# Nanobody mutations against UPF0235 protein ENR54_03040

The target is UPF0235 protein ENR54_03040 from Planctomycetota.

Target sequence: MIELTEHREGIILRVRAQPGASRNAVLGSHGGALKISVTSPPEKGKANAAISEVLCEVLGLRHDQVVLLGGAGSRNKRFLIRGLTPAQLHAQLAVD

Starting nanobody, numbered sequentially along the chain: QVQLQESGGGLVQAGGSLRLSCAASGTIISIRLMGWYRQAPGKERELVAGIYRGGVEIYADSVKGRFTISRDNAKNTVYLQMNSLKPEDTAVYYCAVAPGNRRNFGIEYYYWGQGTQVTVSS

All structures and outcomes here come from computed models of the binding interface, with nothing measured experimentally.

## The CDR2 and CDR1 contacts

Round 1 is Tyr52Thr + Ile58Leu, both in the binder's CDR2. Tyr52 rests against target Glu57 and Val58, and Ile58 against target Val26 and Val95. The pair is predicted to improve binding and becomes the best design so far. Thr52 keeps the packing and adds a hydrogen bond to target Glu57, although binder Gly54 and Gly55 lose theirs to that residue. Leu58 now meets target Val26, Val58 and Ala94. A small hydroxyl side chain beside the acid and a reshaped hydrophobic one among the valines both seem reasonable, but their contributions cannot be separated.

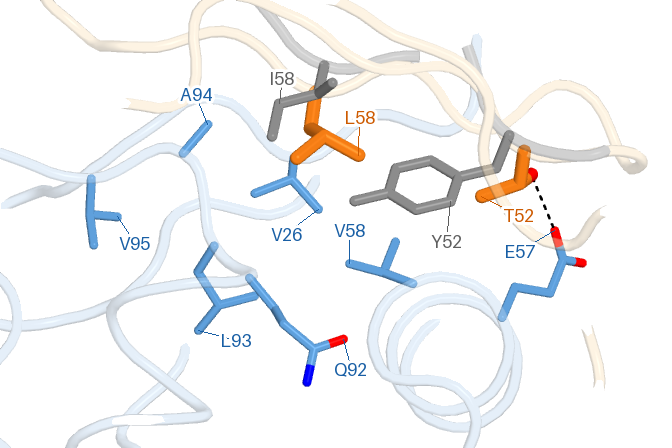
Tyr52Thr + Ile58Leu near target Val26, Glu57, Val58 and Ala94, with old side chains gray, new ones orange and target residues blue. Throughout, dashed lines are the polar contacts of just the one model drawn; the text follows the consensus of the predictions, so the two can differ.

Round 2 tries Glu57Gly + Gly106Leu. The binder's Glu57 forms a salt bridge with target Arg23 and backbone hydrogen bonds with target Asn24 and Val26, while Gly106 in CDR3 only grazes target Gln88 and Gln92. Binding is predicted to be severely impaired, and no reliable complex emerges. Glycine removes the charge and may loosen the paired backbone, but added bulk at 106 could also be responsible.

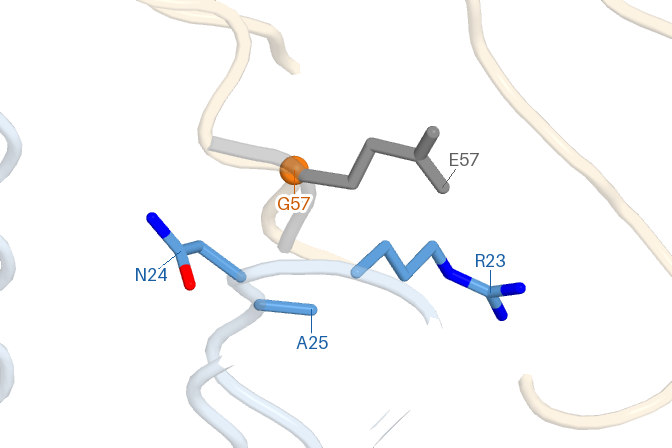
Glu57Gly, with target Arg23, Asn24 and Ala25.

In round 3, Arg32Ile replaces a CDR1 arginine that lies against target Glu57 and Gly60 and hydrogen bonds to target Gln92 and the backbone of target Val58. This is predicted to impair binding badly, leaving the nanobody's placement uncertain. Isoleucine is shorter and has no side-chain hydrogen bond donors, so it presumably cannot serve these polar groups.

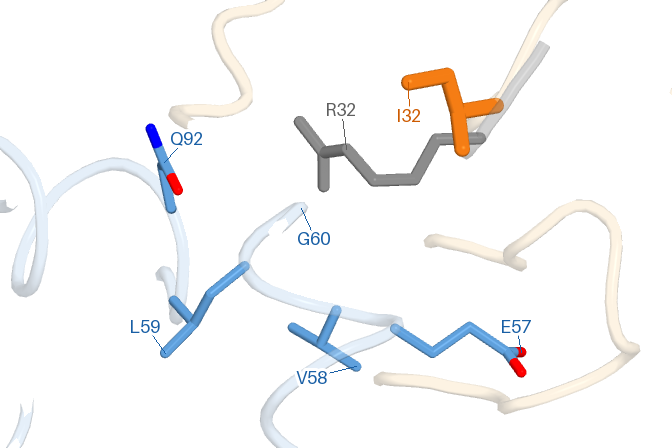
Arg32Ile, with target Glu57, Val58, Gly60 and Gln92.

## CDR3 and the CDR2 strand

Round 4 makes Arg102Lys in CDR3, where the arginine brushes target Gly60 and Gln65. Predicted binding is essentially unchanged, and the mutation is not kept. Lys102 settles against target Arg62, bringing positive charges together, and binder Asp61 moves near target Asp96, another like-charge pairing. Swapping one flexible cation for another probably matters little at such a light contact.

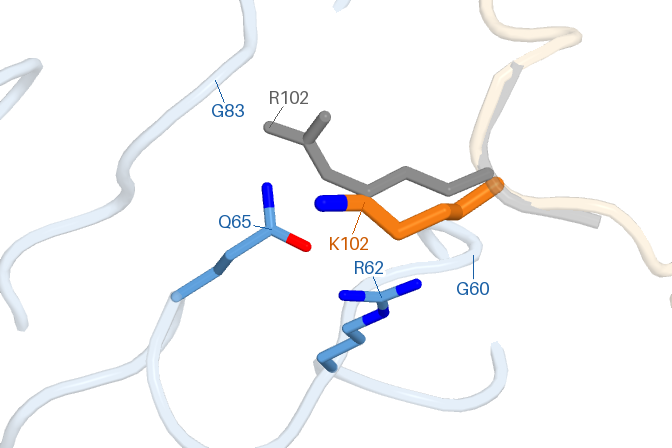
Arg102Lys, with target Gly60, Arg62 and Gln65.

Round 5 combines Glu57Tyr + Gly106His, again replacing the salt-bridge partner of target Arg23 and the glycine near target Gln88 and Gln92. The combination is predicted to impair binding greatly, and the model finds no dependable arrangement. Neither a tiny nor an aromatic residue at 57 has sufficed, which suggests that the negative charge matters. However, both variants also enlarge Gly106, so crowding or lost flexibility there explains them too.

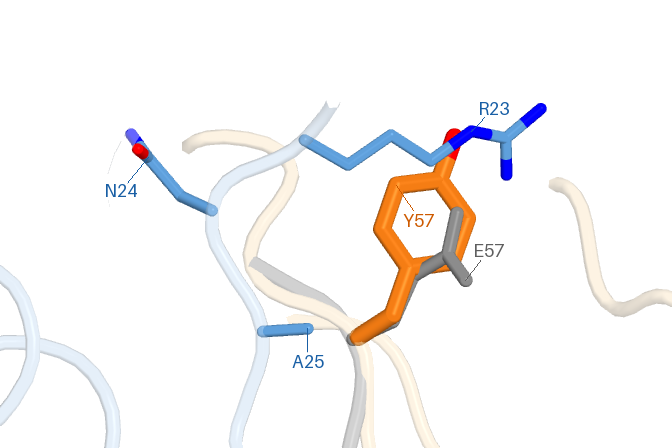
Glu57Tyr, with target Arg23, Asn24 and Ala25.

Round 6 is Phe105His. The binder's Phe105 lies on target Leu84, and its backbone hydrogen bonds to target Gln92. The swap is predicted to leave binding about where it was, so phenylalanine stays. His105 holds no consistent contact, and binder Lys64 stops packing on target Leu27, while binder Arg32 gains a hydrogen bond to the backbone of target Glu57. Either the phenylalanine contributes little or the changes offset each other.

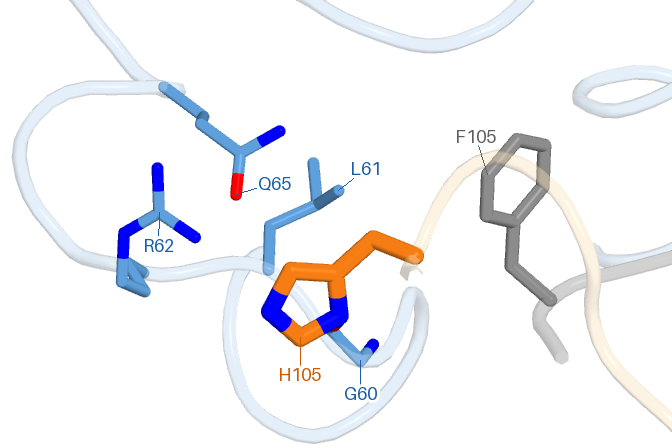
Phe105His, with the old binder laid onto the new pose and target Gly60, Leu61, Arg62 and Gln65 drawn.

With Leu58His, round 7 changes the CDR2 leucine nestled among target Val26, Val58 and Ala94. This single mutation is predicted to impair binding sharply, and no trustworthy binding position remains. Those target side chains offer nothing to satisfy histidine's ring nitrogens. Isoleucine and leucine both fit here, so the patch appears to want an aliphatic partner.

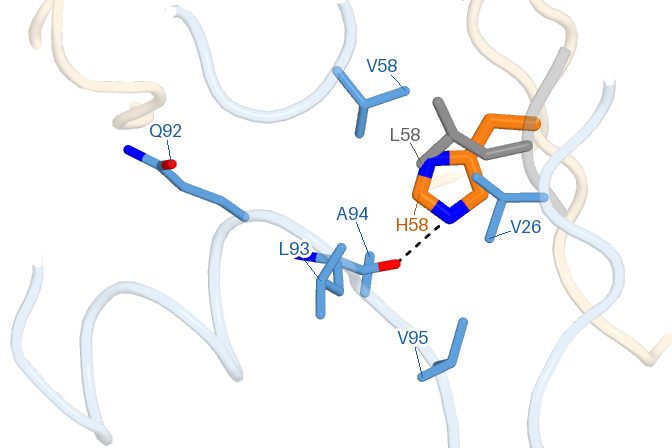
Leu58His, with target Val26, Val58, Leu93 and Ala94.

## The flanks of CDR3 and CDR1

Round 8 tests Tyr109Asn, at a CDR3 residue with no regular target contact. It is predicted to improve binding substantially and becomes the best design so far. Asn109 makes no steady contact either. Elsewhere, binder Arg32 hydrogen bonds to the backbone of target Glu57, binder Asp61 packs against target Gly28, and binder Asn104 hydrogen bonds to target Gln65, while binder Phe105 leaves target Leu84. Removing the large ring may let CDR3 settle differently, though the contacts do not establish why the gain is so large.

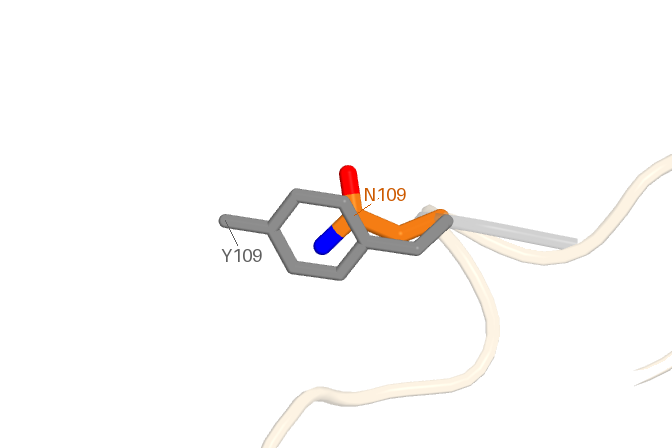
Tyr109Asn, with no target residue close enough to draw.

Round 9 pairs Met34Ser + Ile107Ala. The binder's Met34 has no lasting target contact, whereas its Ile107 rests on target Ala91. Together they are predicted to impair binding heavily. Neither new side chain holds a contact, binder Arg32 lets go of target Glu57, and binder Tyr37 loses a hydrogen bond to the backbone of target Ala91. New packing by binder Leu58 and Phe105 evidently does not compensate. Shrinking two hydrophobic residues may remove support for the binding surface, but this round cannot apportion the loss.

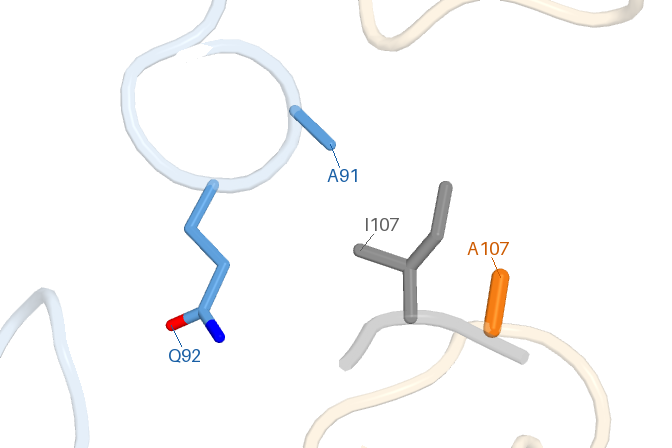
Ile107Ala, with target Ala91 and Gln92.

Round 10 brings Ile28Asp + Tyr110Phe. Ile28 in CDR1 does not engage the target, and Tyr110 in CDR3 just skims target Gln92. The pair is predicted to improve binding and is carried forward on top of the mutations from rounds 1 and 8. Neither new residue contacts the target steadily, but the nanobody shifts position. Binder Val56, Glu57 and Leu58 gain packing on target Glu57, Ala25 and Leu93, respectively, while binder Arg32 gives up its bonds to the backbone of target Glu57 and Val58. Closer seating of CDR2 may account for the gain, without showing which mutation causes it.

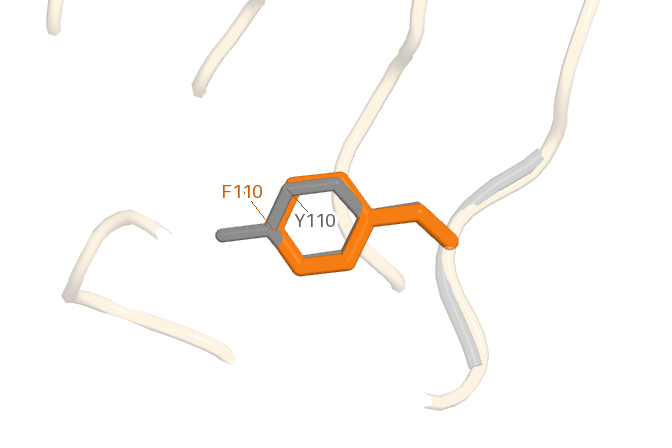
Tyr110Phe, with the old binder laid onto the new pose and no target residue near enough to draw.

## CDR2 against the target's valines

Round 11 is Thr52Asp + Leu58Asn. Thr52 hydrogen bonds to target Glu57 and packs against it and target Val58, while Leu58 sits among target Val26, Val58 and Leu93. The pair is predicted to impair binding drastically, with no convincing complex to inspect. Aspartate would put one acid beside another, and asparagine would put a polar amide into the hydrophobic patch, echoing round 7. Either could be enough.

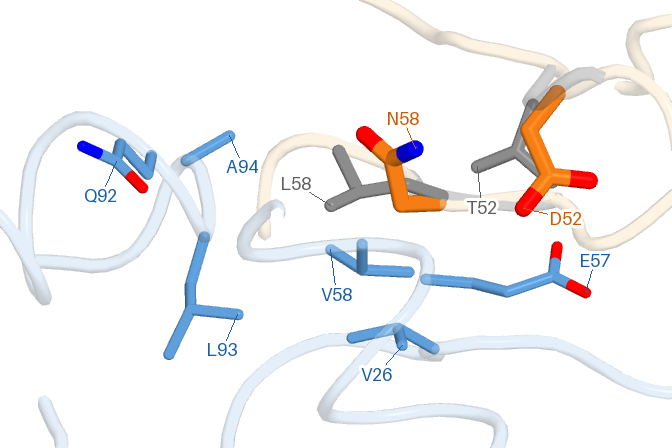
Thr52Asp + Leu58Asn laid onto the earlier design's pose, with target Val26, Glu57, Val58 and Leu93.

## Behind the binding surface

In round 12, Glu108Arg reverses the charge of a CDR3 residue that has no stable target contact. The reversal is predicted to impair binding. Arg108 forms no steady contact, and binder Glu57 loses its packing against target Arg23. CDR3 already carries Arg102 and Arg103, so another positive charge might disturb the loop, but the contacts give no direct explanation.

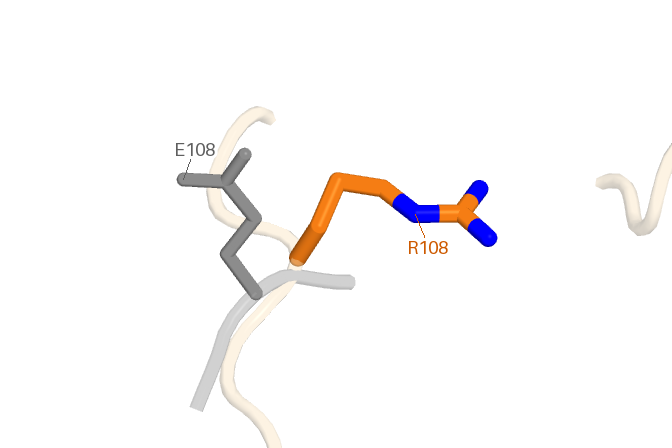
Glu108Arg, with no target residue within drawing range.

Round 13 tries Pro99Gly, at another CDR3 position without a persistent target contact. This too is predicted to impair binding. Gly99 stays off the target and binder Phe105 gains packing on target Val58, but binder Gly54 loses its hydrogen bond to target Glu57, and binder Glu57 no longer packs on target Arg23 and Ala25. Proline restricts the backbone and glycine frees it, so a looser CDR3 may seat the whole nanobody less well.

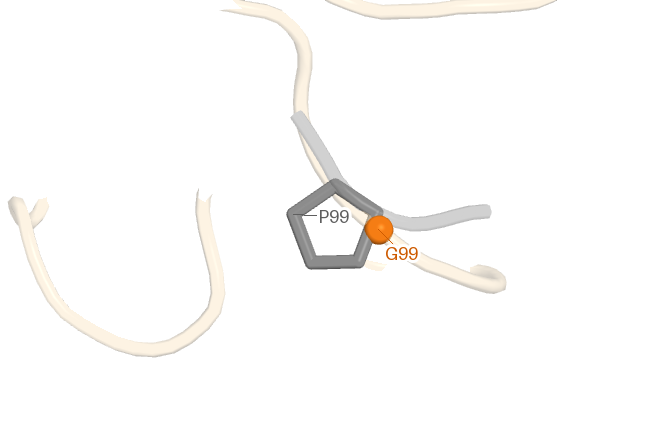
Pro99Gly, with no target residue nearby to draw.

Round 14 takes Met34Ser alone, replacing a methionine that makes no steady target contact. The mutation is predicted to impair binding severely. Ser34 makes none either, and the contact changes are actually gains: binder Arg103 forms a backbone hydrogen bond with target Gly60, and binder Phe105 reaches target Val58. These do not explain the loss. This methionine usually points into a nanobody's core, so serine may leave a cavity beneath the loops, which could also have contributed in round 9.

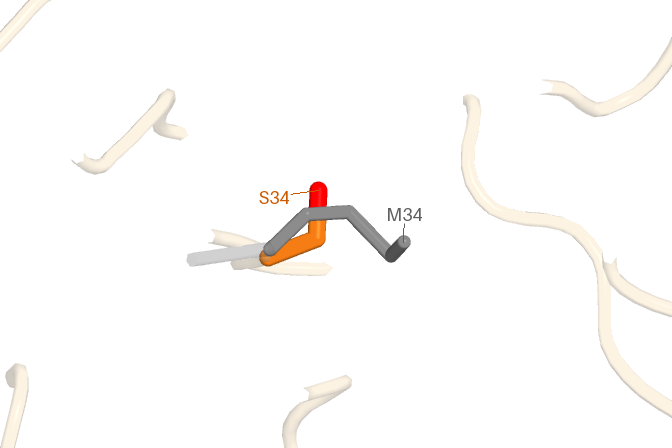
Met34Ser, with no target residue close enough to show.

Round 15 joins Met34Ser + Pro99Gly, both at binder positions that stay off the target. The pair is predicted to impair binding, though less than Met34Ser alone. Neither replacement gains a contact, and binder Glu57 loses its packing on target Ala25. The penalties evidently do not add up. A more flexible loop might partly accommodate the altered core, but the contacts cannot confirm that.

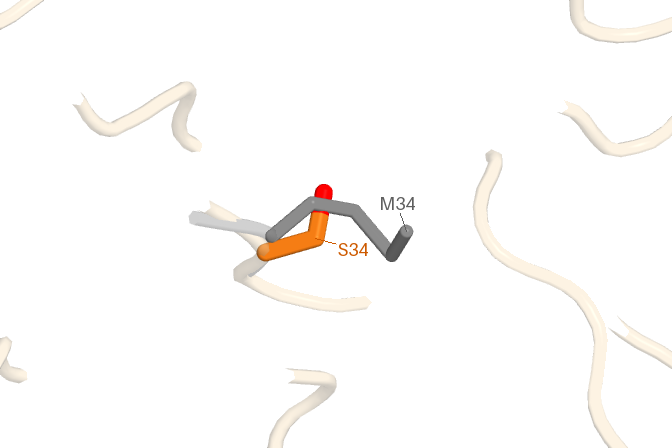
Met34Ser from the pair with Pro99Gly, with no target residue in range.

Round 16 is Met34Ser + Asn101Glu. Like Met34, Asn101 in CDR3 has no consistent target partner. This combination is predicted to impair binding greatly. Both new residues remain off the target. Binder Arg103 gains a hydrogen bond to the backbone of target Val58, but binder Glu57 loses packing on target Arg23 and Ala25, and binder Asp61 on target Ser29. Met34Ser could account for a loss this large, so the effect of Glu101 itself is unclear.

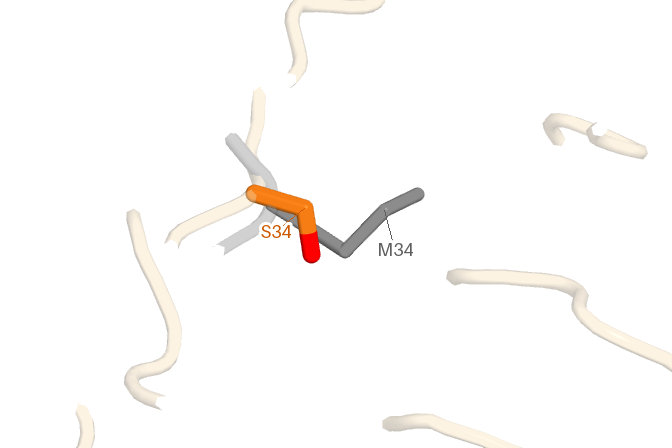
Met34Ser from the pair with Asn101Glu, with no target residue near enough to show.

## The interface as a whole

The best design overall comes from round 10 and carries Ile28Asp + Tyr52Thr + Ile58Leu + Tyr109Asn + Tyr110Phe. It is predicted to bind far better than the starting nanobody, with a confidently modelled interface.

Final sequence: QVQLQESGGGLVQAGGSLRLSCAASGTDISIRLMGWYRQAPGKERELVAGITRGGVELYADSVKGRFTISRDNAKNTVYLQMNSLKPEDTAVYYCAVAPGNRRNFGIENFYWGQGTQVTVSS

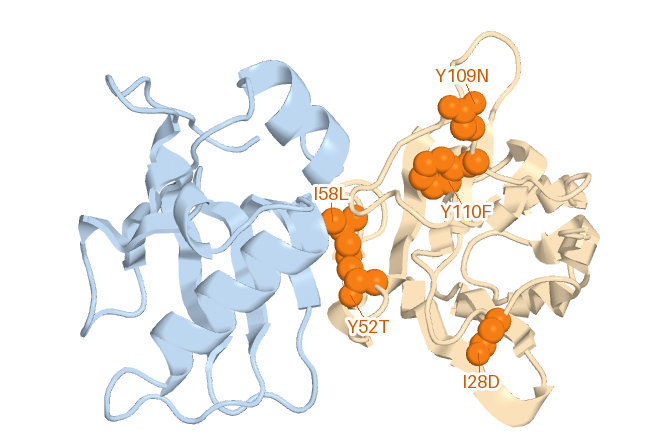
The final complex, with the target pale blue, the binder pale orange and the side chains that differ from the start as orange spheres.

The predictions favor an interface built around CDR2. Binder Glu57 and Tyr59 pair their backbones with the target's Asn24 to Val26 stretch, and the salt bridge to target Arg23 argues for an acid at binder position 57, although that position was never changed alone. Binder Val56 and Leu58 supply aliphatic packing around target Val26, Val54, Val58 and Leu93. The modelled contacts also favor a neutral hydrogen bond donor such as Thr52 facing target Glu57. The framework extends the interface, with binder Leu47 on target Ala94 and binder Asp61 and Lys64 hydrogen bonding to target Ser29.

Away from that center, the predictions favor asparagine over tyrosine at binder position 109 and keeping Met34, Pro99 and Glu108, even though none steadily touches the target. Binder positions 102 and 105 tolerate the swaps tried. The models argue against polar side chains at binder position 58 and against isoleucine in place of Arg32, though that result predates the shift that weakened the arginine's contacts. They also suggest avoiding an acid at 52 or bulk at 106, with the caveat that each was tested only alongside another mutation.